# A nanobody against an OST-HTH/LOTUS domain protein

The target, an OST-HTH/LOTUS domain-containing protein from Pseudomonadota: MRGWLSSNTTDTKPPFPANFLLAALEQSSDEAGWAQLGTFGSYLTKLQPDFDSRLYGYKKLSDLVKAKTELFLTEERLAPGSTLKVLYLRAKQ

The starting nanobody: EVKLVESGGGLVQPGGSLRLSCAASGSISSLFYIGWYRQTPGKQRDLVADISRRGITIYGDSVKGRFTISRDNTKNTVYLQMNSLKPEDTAVYYCYGVGKGLKSYWGQGTQVTVSS

Predicted complex (target, then binder):
């Protein structure tokens, strides 16, 4: 994503940035191809501060990745020493 | 380092077609994705289309159904087939790619003019 936005809010709506998201996922993934959602989100914000899942109709990034099943597989894992689950994602093959 | 060079722009009548080419000096398979933006005077650049090395394509709403992006790894080139051209497609078209470290690469641009 190059962060290109229209100079006025009604000219064009940018398409869903699937390839930017997949590139960021690849850069944030471990050797098995999985990324923790938090790490993935940090990469997105660092590289494109204007990125916000709400621009695409999702309250949280987790909602976006869970909804885009054509792009992502998600898995909840129990954090070490915790009762909290952490969301992981990978690119769908 | 990847260099991107566009070609194929020009003057065409409404309803006509053009094929833009973007040749890469390095391997295009080193890029996560590569595509096209366009810019009209006084406006920001708009995404036209991009294609990942897995073949996932994205199109801007205004070109969907009329433009087709494709890649030829053996020629290290990405193509934009532009059909049913309209005056509002008049712009400078820039090739761009994103590679390792999410580094971006931009071409110099090629002018497309759709006019009677």
């Amino acid at each position: 994503m190059r962060g290109w936005l229209s100079s006025n809010t009604t000219d064009t709506k940018p398409p869903f940035p699937a390839n930017f998201l997949l590139a960021a996922l690849e850069q944030s993934s471990d050797e098995a191809g999985w990324a923790q959602l938090g790490t993935f989100g940090s990469y997105l914000t660092k590289l494109q501060p204007d990125f916000d899942s709400r621009l695409y109709g999702y309250k949280k990034l987790s909602d976006l990745v869970k909804a885009k099943t054509e792009l992502f597989l998600t898995e909840e894992r129990l954090a070490p020493g915790s009762t909290l689950k952490v969301l992981y994602l990978r690119a769908k093959q | 380092e990847v260099k991107l060079v566009e070609s194929g722009g020009g003057l065409v009548q409404p309803g006509g077609s053009l094929r833009l080419s973007c040749a890469a000096s390095g391997s295009i398979s080193s890029l996560f994705y590569i595509g096209w933006y366009r810019q009209t005077p006084g406006k920001q650049r708009d995404l036209v289309a991009d294609i990942s090395r897995r073949g996932i394509t994205i199109y801007g709403d205004s070109v969907k159904g009329r433009f087709t992006i494709s890649r030829d790894n053996t020629k290290n080139t990405v193509y934009l087939q532009m059909n049913s051209l309209k005056p509002e497609d008049t712009a400078v078209y820039y090739c761009y790619g994103v590679g390792k470290g999410l580094k971006s690469y931009w071409g110099q641009g090629t002018q497309v003019t759709v006019s009677s």

The site is mainly helical, spanning target Ala18 to Gln27 and Tyr43 to Leu47, with nearby loop residues including Pro15 and Lys92. Numbering is sequential along each chain, rather than following an antibody scheme.

All structures and binding outcomes here are computed, not measured. Each mutant is built from and compared with the incumbent, the best design so far. Mutated residues belong to the nanobody, and their partners to the target.

## CDR1 and CDR2 along the target helix

Problem: Phe32 rests against target Ala23, Glu26 and Gln27. Does mutating phenylalanine 32 to leucine improve or worsen predicted binding?

Solution: Neither; it looks neutral and is not kept. Leucine loses Glu26 but retains Ala23 and Gln27, suggesting that an aromatic ring is optional.

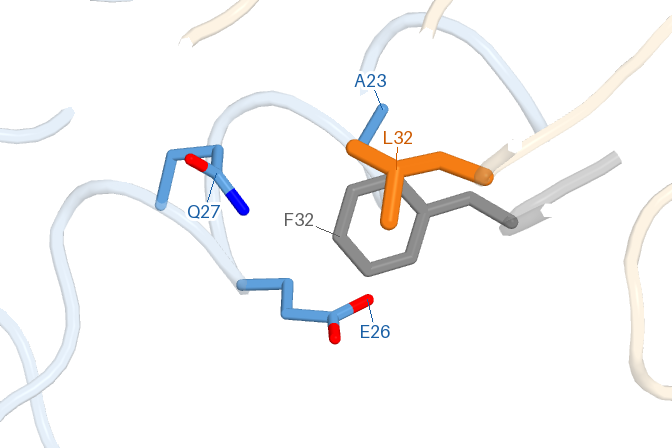
Phenylalanine 32 to leucine beside Ala23, Glu26 and Gln27, with the old side chain gray, the new one orange and target residues blue. Here and below, any dashes link polar atoms that lie close in one sampled model; a bond that most other predictions lack is treated as absent in the text.

Problem: Ser52 only grazes target Asn19. Would mutating serine 52 to asparagine loosen the modelled grip?

Solution: No, the predicted grip tightens, and this mutant becomes the incumbent. Asn52 packs against Asn19 and hydrogen-bonds to it, probably because its amide reaches farther than serine's hydroxyl.

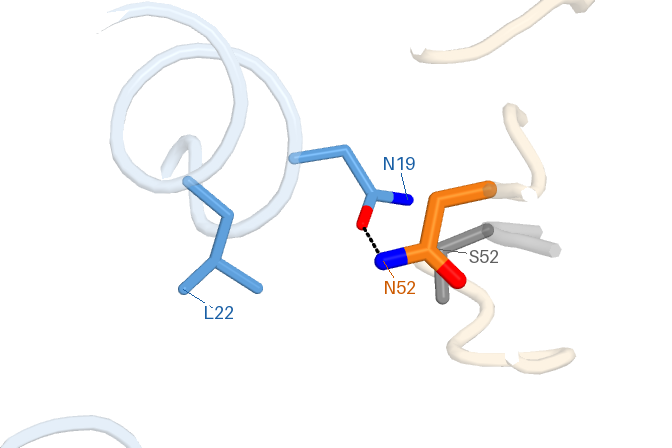
Serine 52 to asparagine near target Asn19 and Leu22.

Problem: In this incumbent, Phe32 contacts target Ala23 and Glu26. Is phenylalanine 32 to leucine tolerated here?

Solution: Yes, with predicted affinity about unchanged, so phenylalanine stays. Leucine meets Ala23 and Gln27, apparently an even trade, while binder Asp50 gains packing against Asn19.

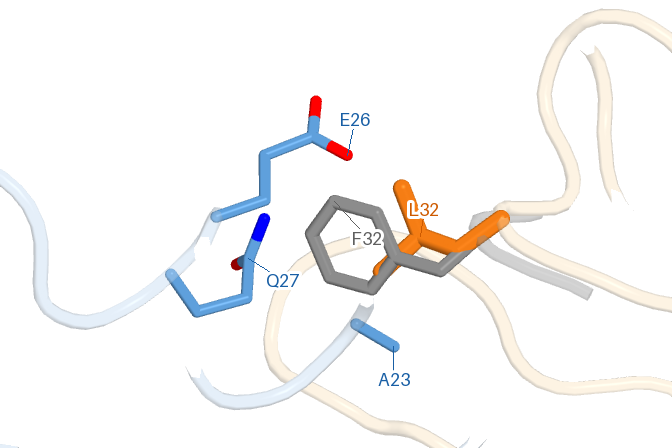
Phenylalanine 32 to leucine with target Ala23, Glu26 and Gln27.

Problem: Asp50 hydrogen-bonds to target Asn19. Would aspartate 50 to threonine be expected to raise or lower binding?

Solution: Lower it sharply, with no reliable pose emerging. Threonine's hydroxyl probably cannot replace the carboxylate as a partner for Asn19's amide.

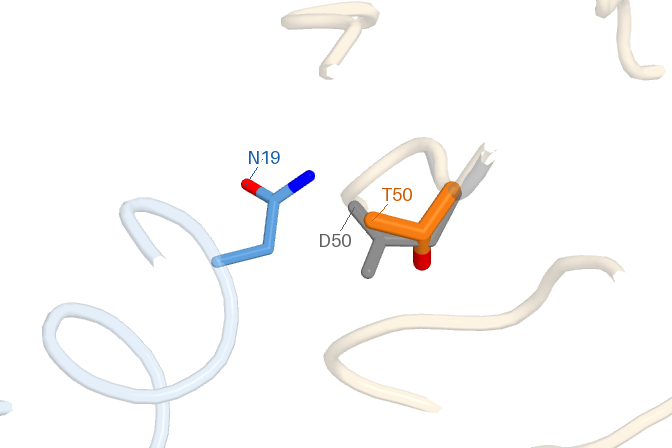
Aspartate 50 to threonine, overlaid on the incumbent's pose beside target Asn19.

Problem: Tyr33 lies against target Asn19, Phe20 and Ala23. Evaluate the effect of tyrosine 33 to glutamate.

Solution: Predicted affinity falls steeply, and the placement becomes uncertain. A charged carboxylate likely suits this largely nonpolar patch much less than a broad ring does.

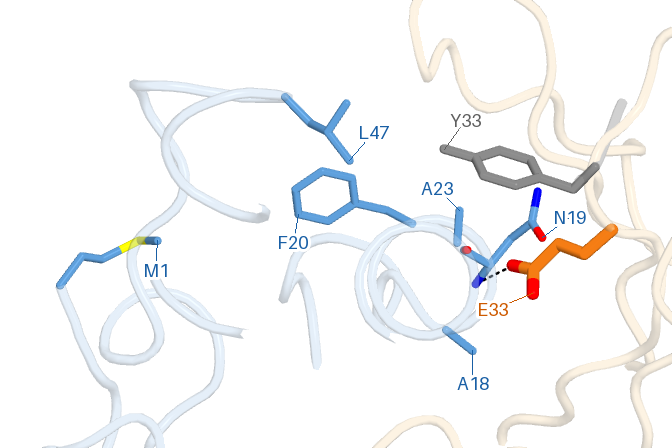
Tyrosine 33 to glutamate near target Asn19, Phe20 and Ala23.

## The flanks of CDR3

Problem: Val98 has no consistent partner, and Ser104 skims target Leu47. Do valine 98 to tryptophan and serine 104 to glutamate together improve or worsen binding?

Solution: They worsen it in the prediction. Trp98 reaches Ala23 and Leu47, but Glu104 makes no lasting contact and binder Gly101 loses its backbone hydrogen bond to Gln27. The loop may be displaced, though neither mutation can be blamed individually.

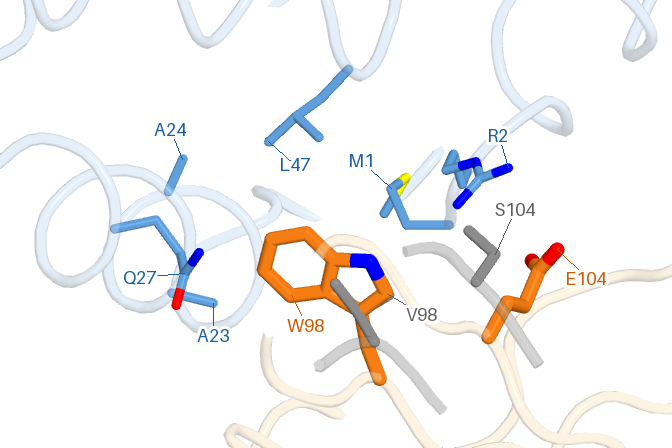
Valine 98 to tryptophan and serine 104 to glutamate, with target Ala23, Gln27 and Leu47.

## The CDR2 face

Problem: Ile51 brushes target Asn19. Would an isoleucine 51 to glutamine mutant lose grip?

Solution: No, its predicted grip stays about the same, and the incumbent stands. Glutamine is equally marginal to Asn19, so this side chain probably contributes little.

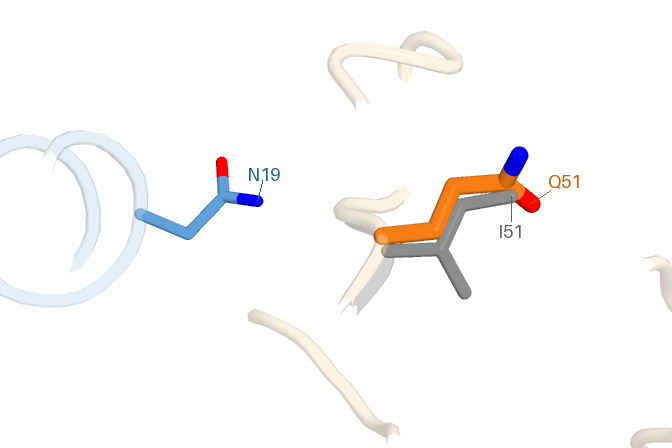
Isoleucine 51 to glutamine near target Asn19.

Problem: Asp50 bonds to target Asn19, and Arg54 hydrogen-bonds to the backbone of target Lys92 and Gln93. Are aspartate 50 to glycine and arginine 54 to threonine tolerated together?

Solution: No, much predicted affinity is lost, along with any dependable pose. Removing the carboxylate could suffice to explain this, but Arg54's share cannot be separated.

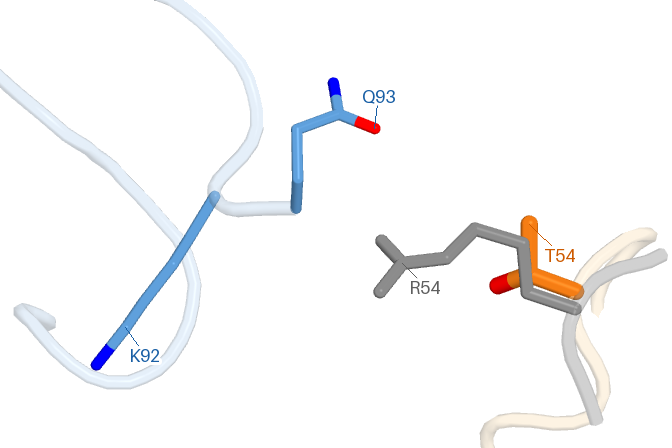
Arginine 54 to threonine, overlaid on the incumbent's pose beside target Lys92 and Gln93.

## CDR3 between the helices

Problem: Leu102 nestles among target Ala23, Ala24, Gln27, Tyr43 and Leu47. Would leucine 102 to serine be expected to raise or lower binding?

Solution: Lower it, most likely. Serine retains only Leu47 and seems too small and polar to fill this mostly hydrophobic hollow.

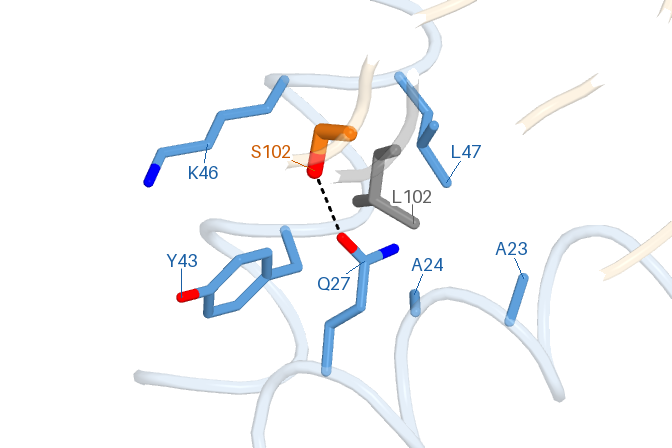
Leucine 102 to serine among target Ala23, Ala24, Gln27, Tyr43 and Leu47.

## Around target Pro15 and Asn19

Problem: Ile58 covers target Pro15 and Ala18. Evaluate the effect of isoleucine 58 to alanine.

Solution: Predicted affinity decreases. Alanine merely grazes Asn19, apparently too short to cover the nonpolar pair. Binder Asp50 gains packing on Asn19, but binder Arg54 loses its bond to Lys92's backbone.

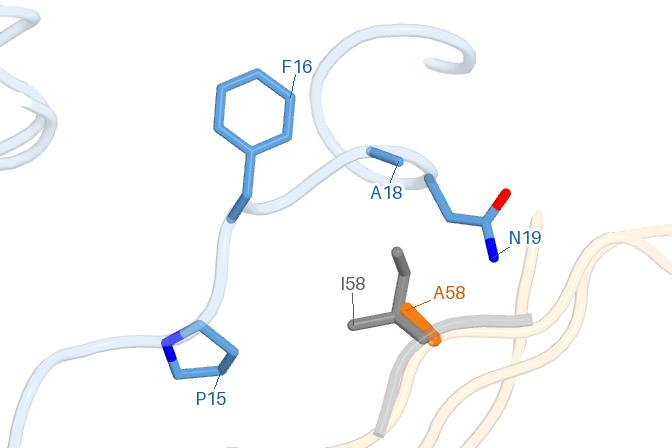
Isoleucine 58 to alanine near target Pro15, Ala18 and Asn19.

Problem: Asp50 is hydrogen-bonded to target Asn19. Does aspartate 50 to alanine improve or worsen binding?

Solution: It greatly worsens predicted binding, leaving no trustworthy pose. A methyl group cannot hydrogen-bond, which plausibly explains the loss.

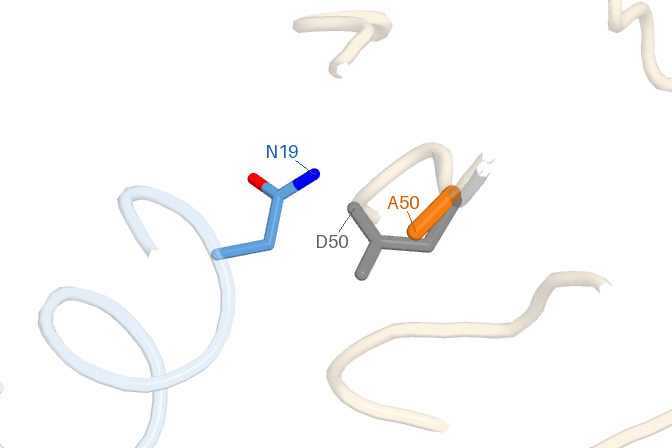
Aspartate 50 to alanine, overlaid on the incumbent's pose beside target Asn19.

Problem: Given that same bond to target Asn19, would aspartate 50 to glutamine loosen the grip?

Solution: Yes, the predicted grip loosens drastically, and the pose is unresolved. Glutamine can hydrogen-bond but is longer and uncharged, so aspartate's reach, charge or both seem to matter.

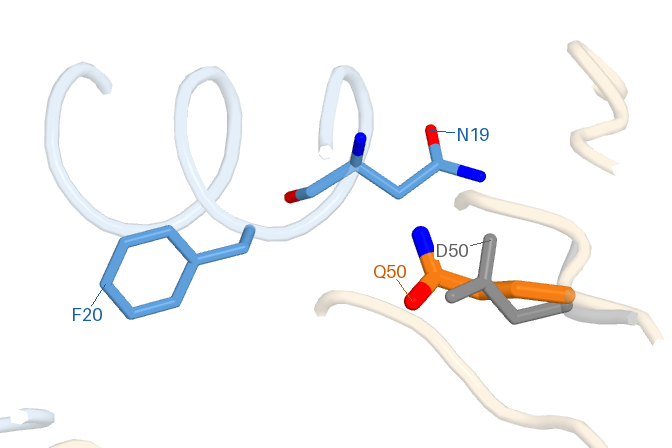
Aspartate 50 to glutamine, overlaid on the incumbent's pose beside target Asn19 and Phe20.

Problem: Asn52 packs and hydrogen-bonds with target Asn19. Is asparagine 52 to tyrosine tolerated?

Solution: No, predicted affinity drops heavily, with no convincing placement. The ring may be too bulky to sit against the helix.

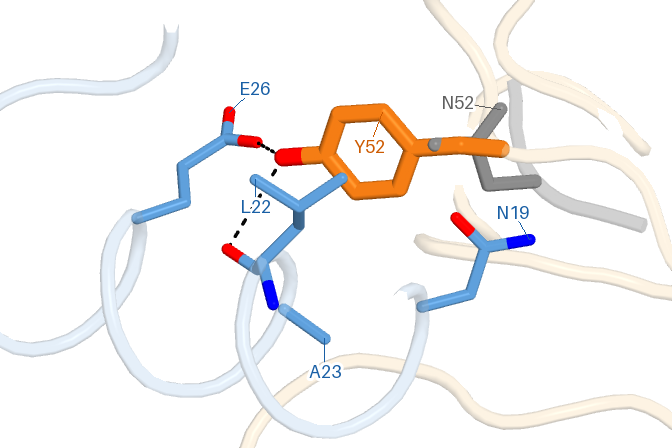
Asparagine 52 to tyrosine near target Asn19, Leu22, Ala23 and Glu26.

Problem: Ile58 sits on target Pro15 and Ala18. Would isoleucine 58 to valine be expected to raise or lower binding?

Solution: Raise it, most likely, and this mutant becomes the incumbent. Valine keeps the same partners, so contacts do not explain the gain; its smaller branched shape may fit more comfortably.

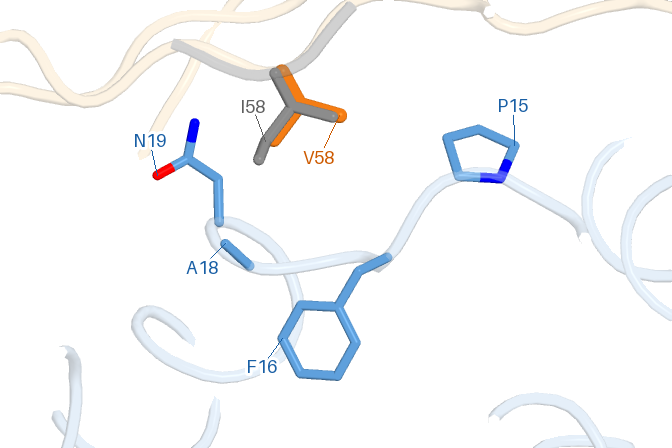
Isoleucine 58 to valine near target Pro15 and Ala18.

Problem: Asn52 still packs against target Asn19 and bonds to it. Evaluate the effect of asparagine 52 to threonine.

Solution: Predicted affinity decreases severely, and no credible pose remains. Since serine supported a pose earlier, losing the amide seems insufficient as an explanation; threonine's branch may also fit poorly.

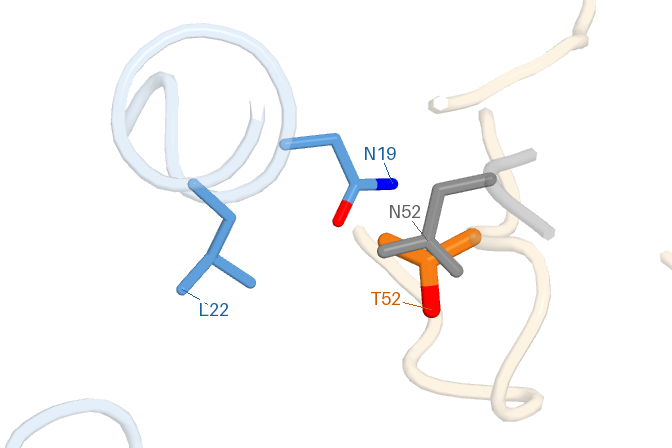
Asparagine 52 to threonine beside target Asn19 and Leu22.

Problem: Val58 contacts target Pro15 and Ala18. Does valine 58 to tyrosine improve or worsen binding?

Solution: It worsens predicted binding considerably, and the docking is unreliable. Tyrosine probably overfills a space that alanine underfills.

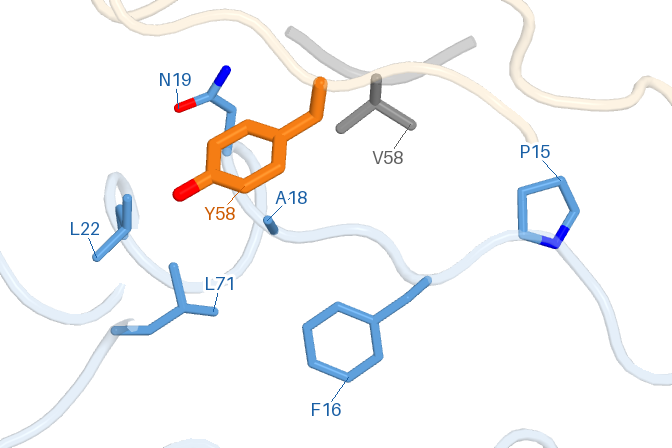
Valine 58 to tyrosine near target Pro15, Phe16, Ala18 and Asn19.

## The CDR3 tip

Problem: Gly99 lies just within reach of target Gln27. Would a glycine 99 to alanine mutant lose grip?

Solution: No, the modelled grip holds about level, and glycine stays. Ala99 has no persistent partner, suggesting a peripheral position. Elsewhere, binder Leu47 picks up target Pro15.

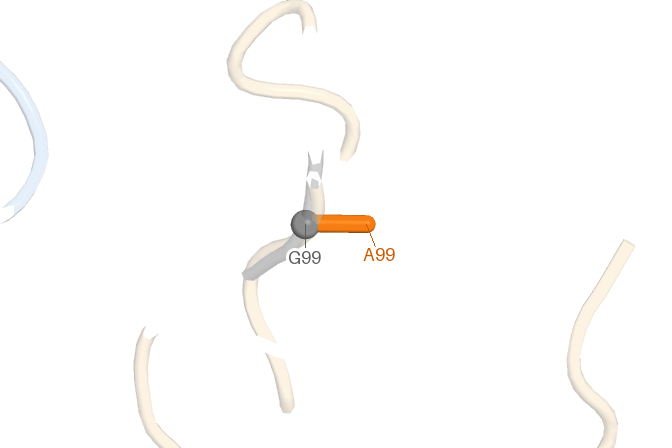
Glycine 99 to alanine, with no target residue close enough to draw.

Problem: Lys100 skims target Gln27, while Leu102 contacts target Ala23, Gln27, Tyr43 and Leu47. Are lysine 100 to threonine and leucine 102 to methionine tolerated together?

Solution: Yes, predicted affinity even improves, and both are kept. Thr100 remains marginal to Gln27, while Met102 adds Phe20 and Ala24 to leucine's partners. Binder Gly101 gains a backbone hydrogen bond to Lys46, and binder Leu47 meets Pro15. Flexible methionine may fill the hollow better, but neither mutation is tested alone.

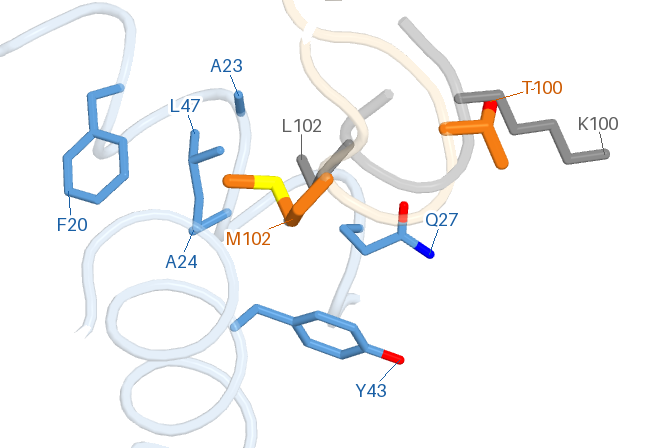
Lysine 100 to threonine and leucine 102 to methionine, with target Phe20, Ala23, Ala24, Gln27, Tyr43 and Leu47.

## The whole interface

The best design overall combines serine 52 to asparagine, isoleucine 58 to valine, lysine 100 to threonine and leucine 102 to methionine. It has a confidently modelled interface and is predicted to bind far better than the starting nanobody.

Its sequence: EVKLVESGGGLVQPGGSLRLSCAASGSISSLFYIGWYRQTPGKQRDLVADINRRGITVYGDSVKGRFTISRDNTKNTVYLQMNSLKPEDTAVYYCYGVGTGMKSYWGQGTQVTVSS

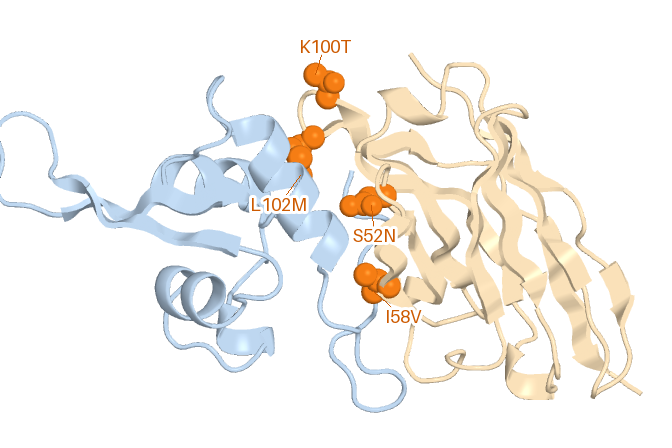
The final complex, with the target pale blue, the nanobody pale orange and mutated side chains as orange spheres.

The predictions favor short polar partners for target Asn19: binder Asp50 and Asn52, alongside the backbone of binder Ile56. Around these they favor nonpolar packing, with Tyr33 on target Phe20 and Ala23, compact Val58 on target Pro15 and Ala18, and a sizeable hydrophobic residue at 102 between the helices. The best design also has a salt bridge from binder Arg53 to target Glu26 and backbone bonds from binder Gly101 to target Gln27 and Lys46, though neither binder residue is mutated here.

Binder positions 32, 51 and 99 tolerate the replacements tried. The predictions argue against replacing Asp50, and against glutamate at 33, tyrosine or threonine at 52, alanine or tyrosine at 58, serine at 102, and Trp98 paired with Glu104.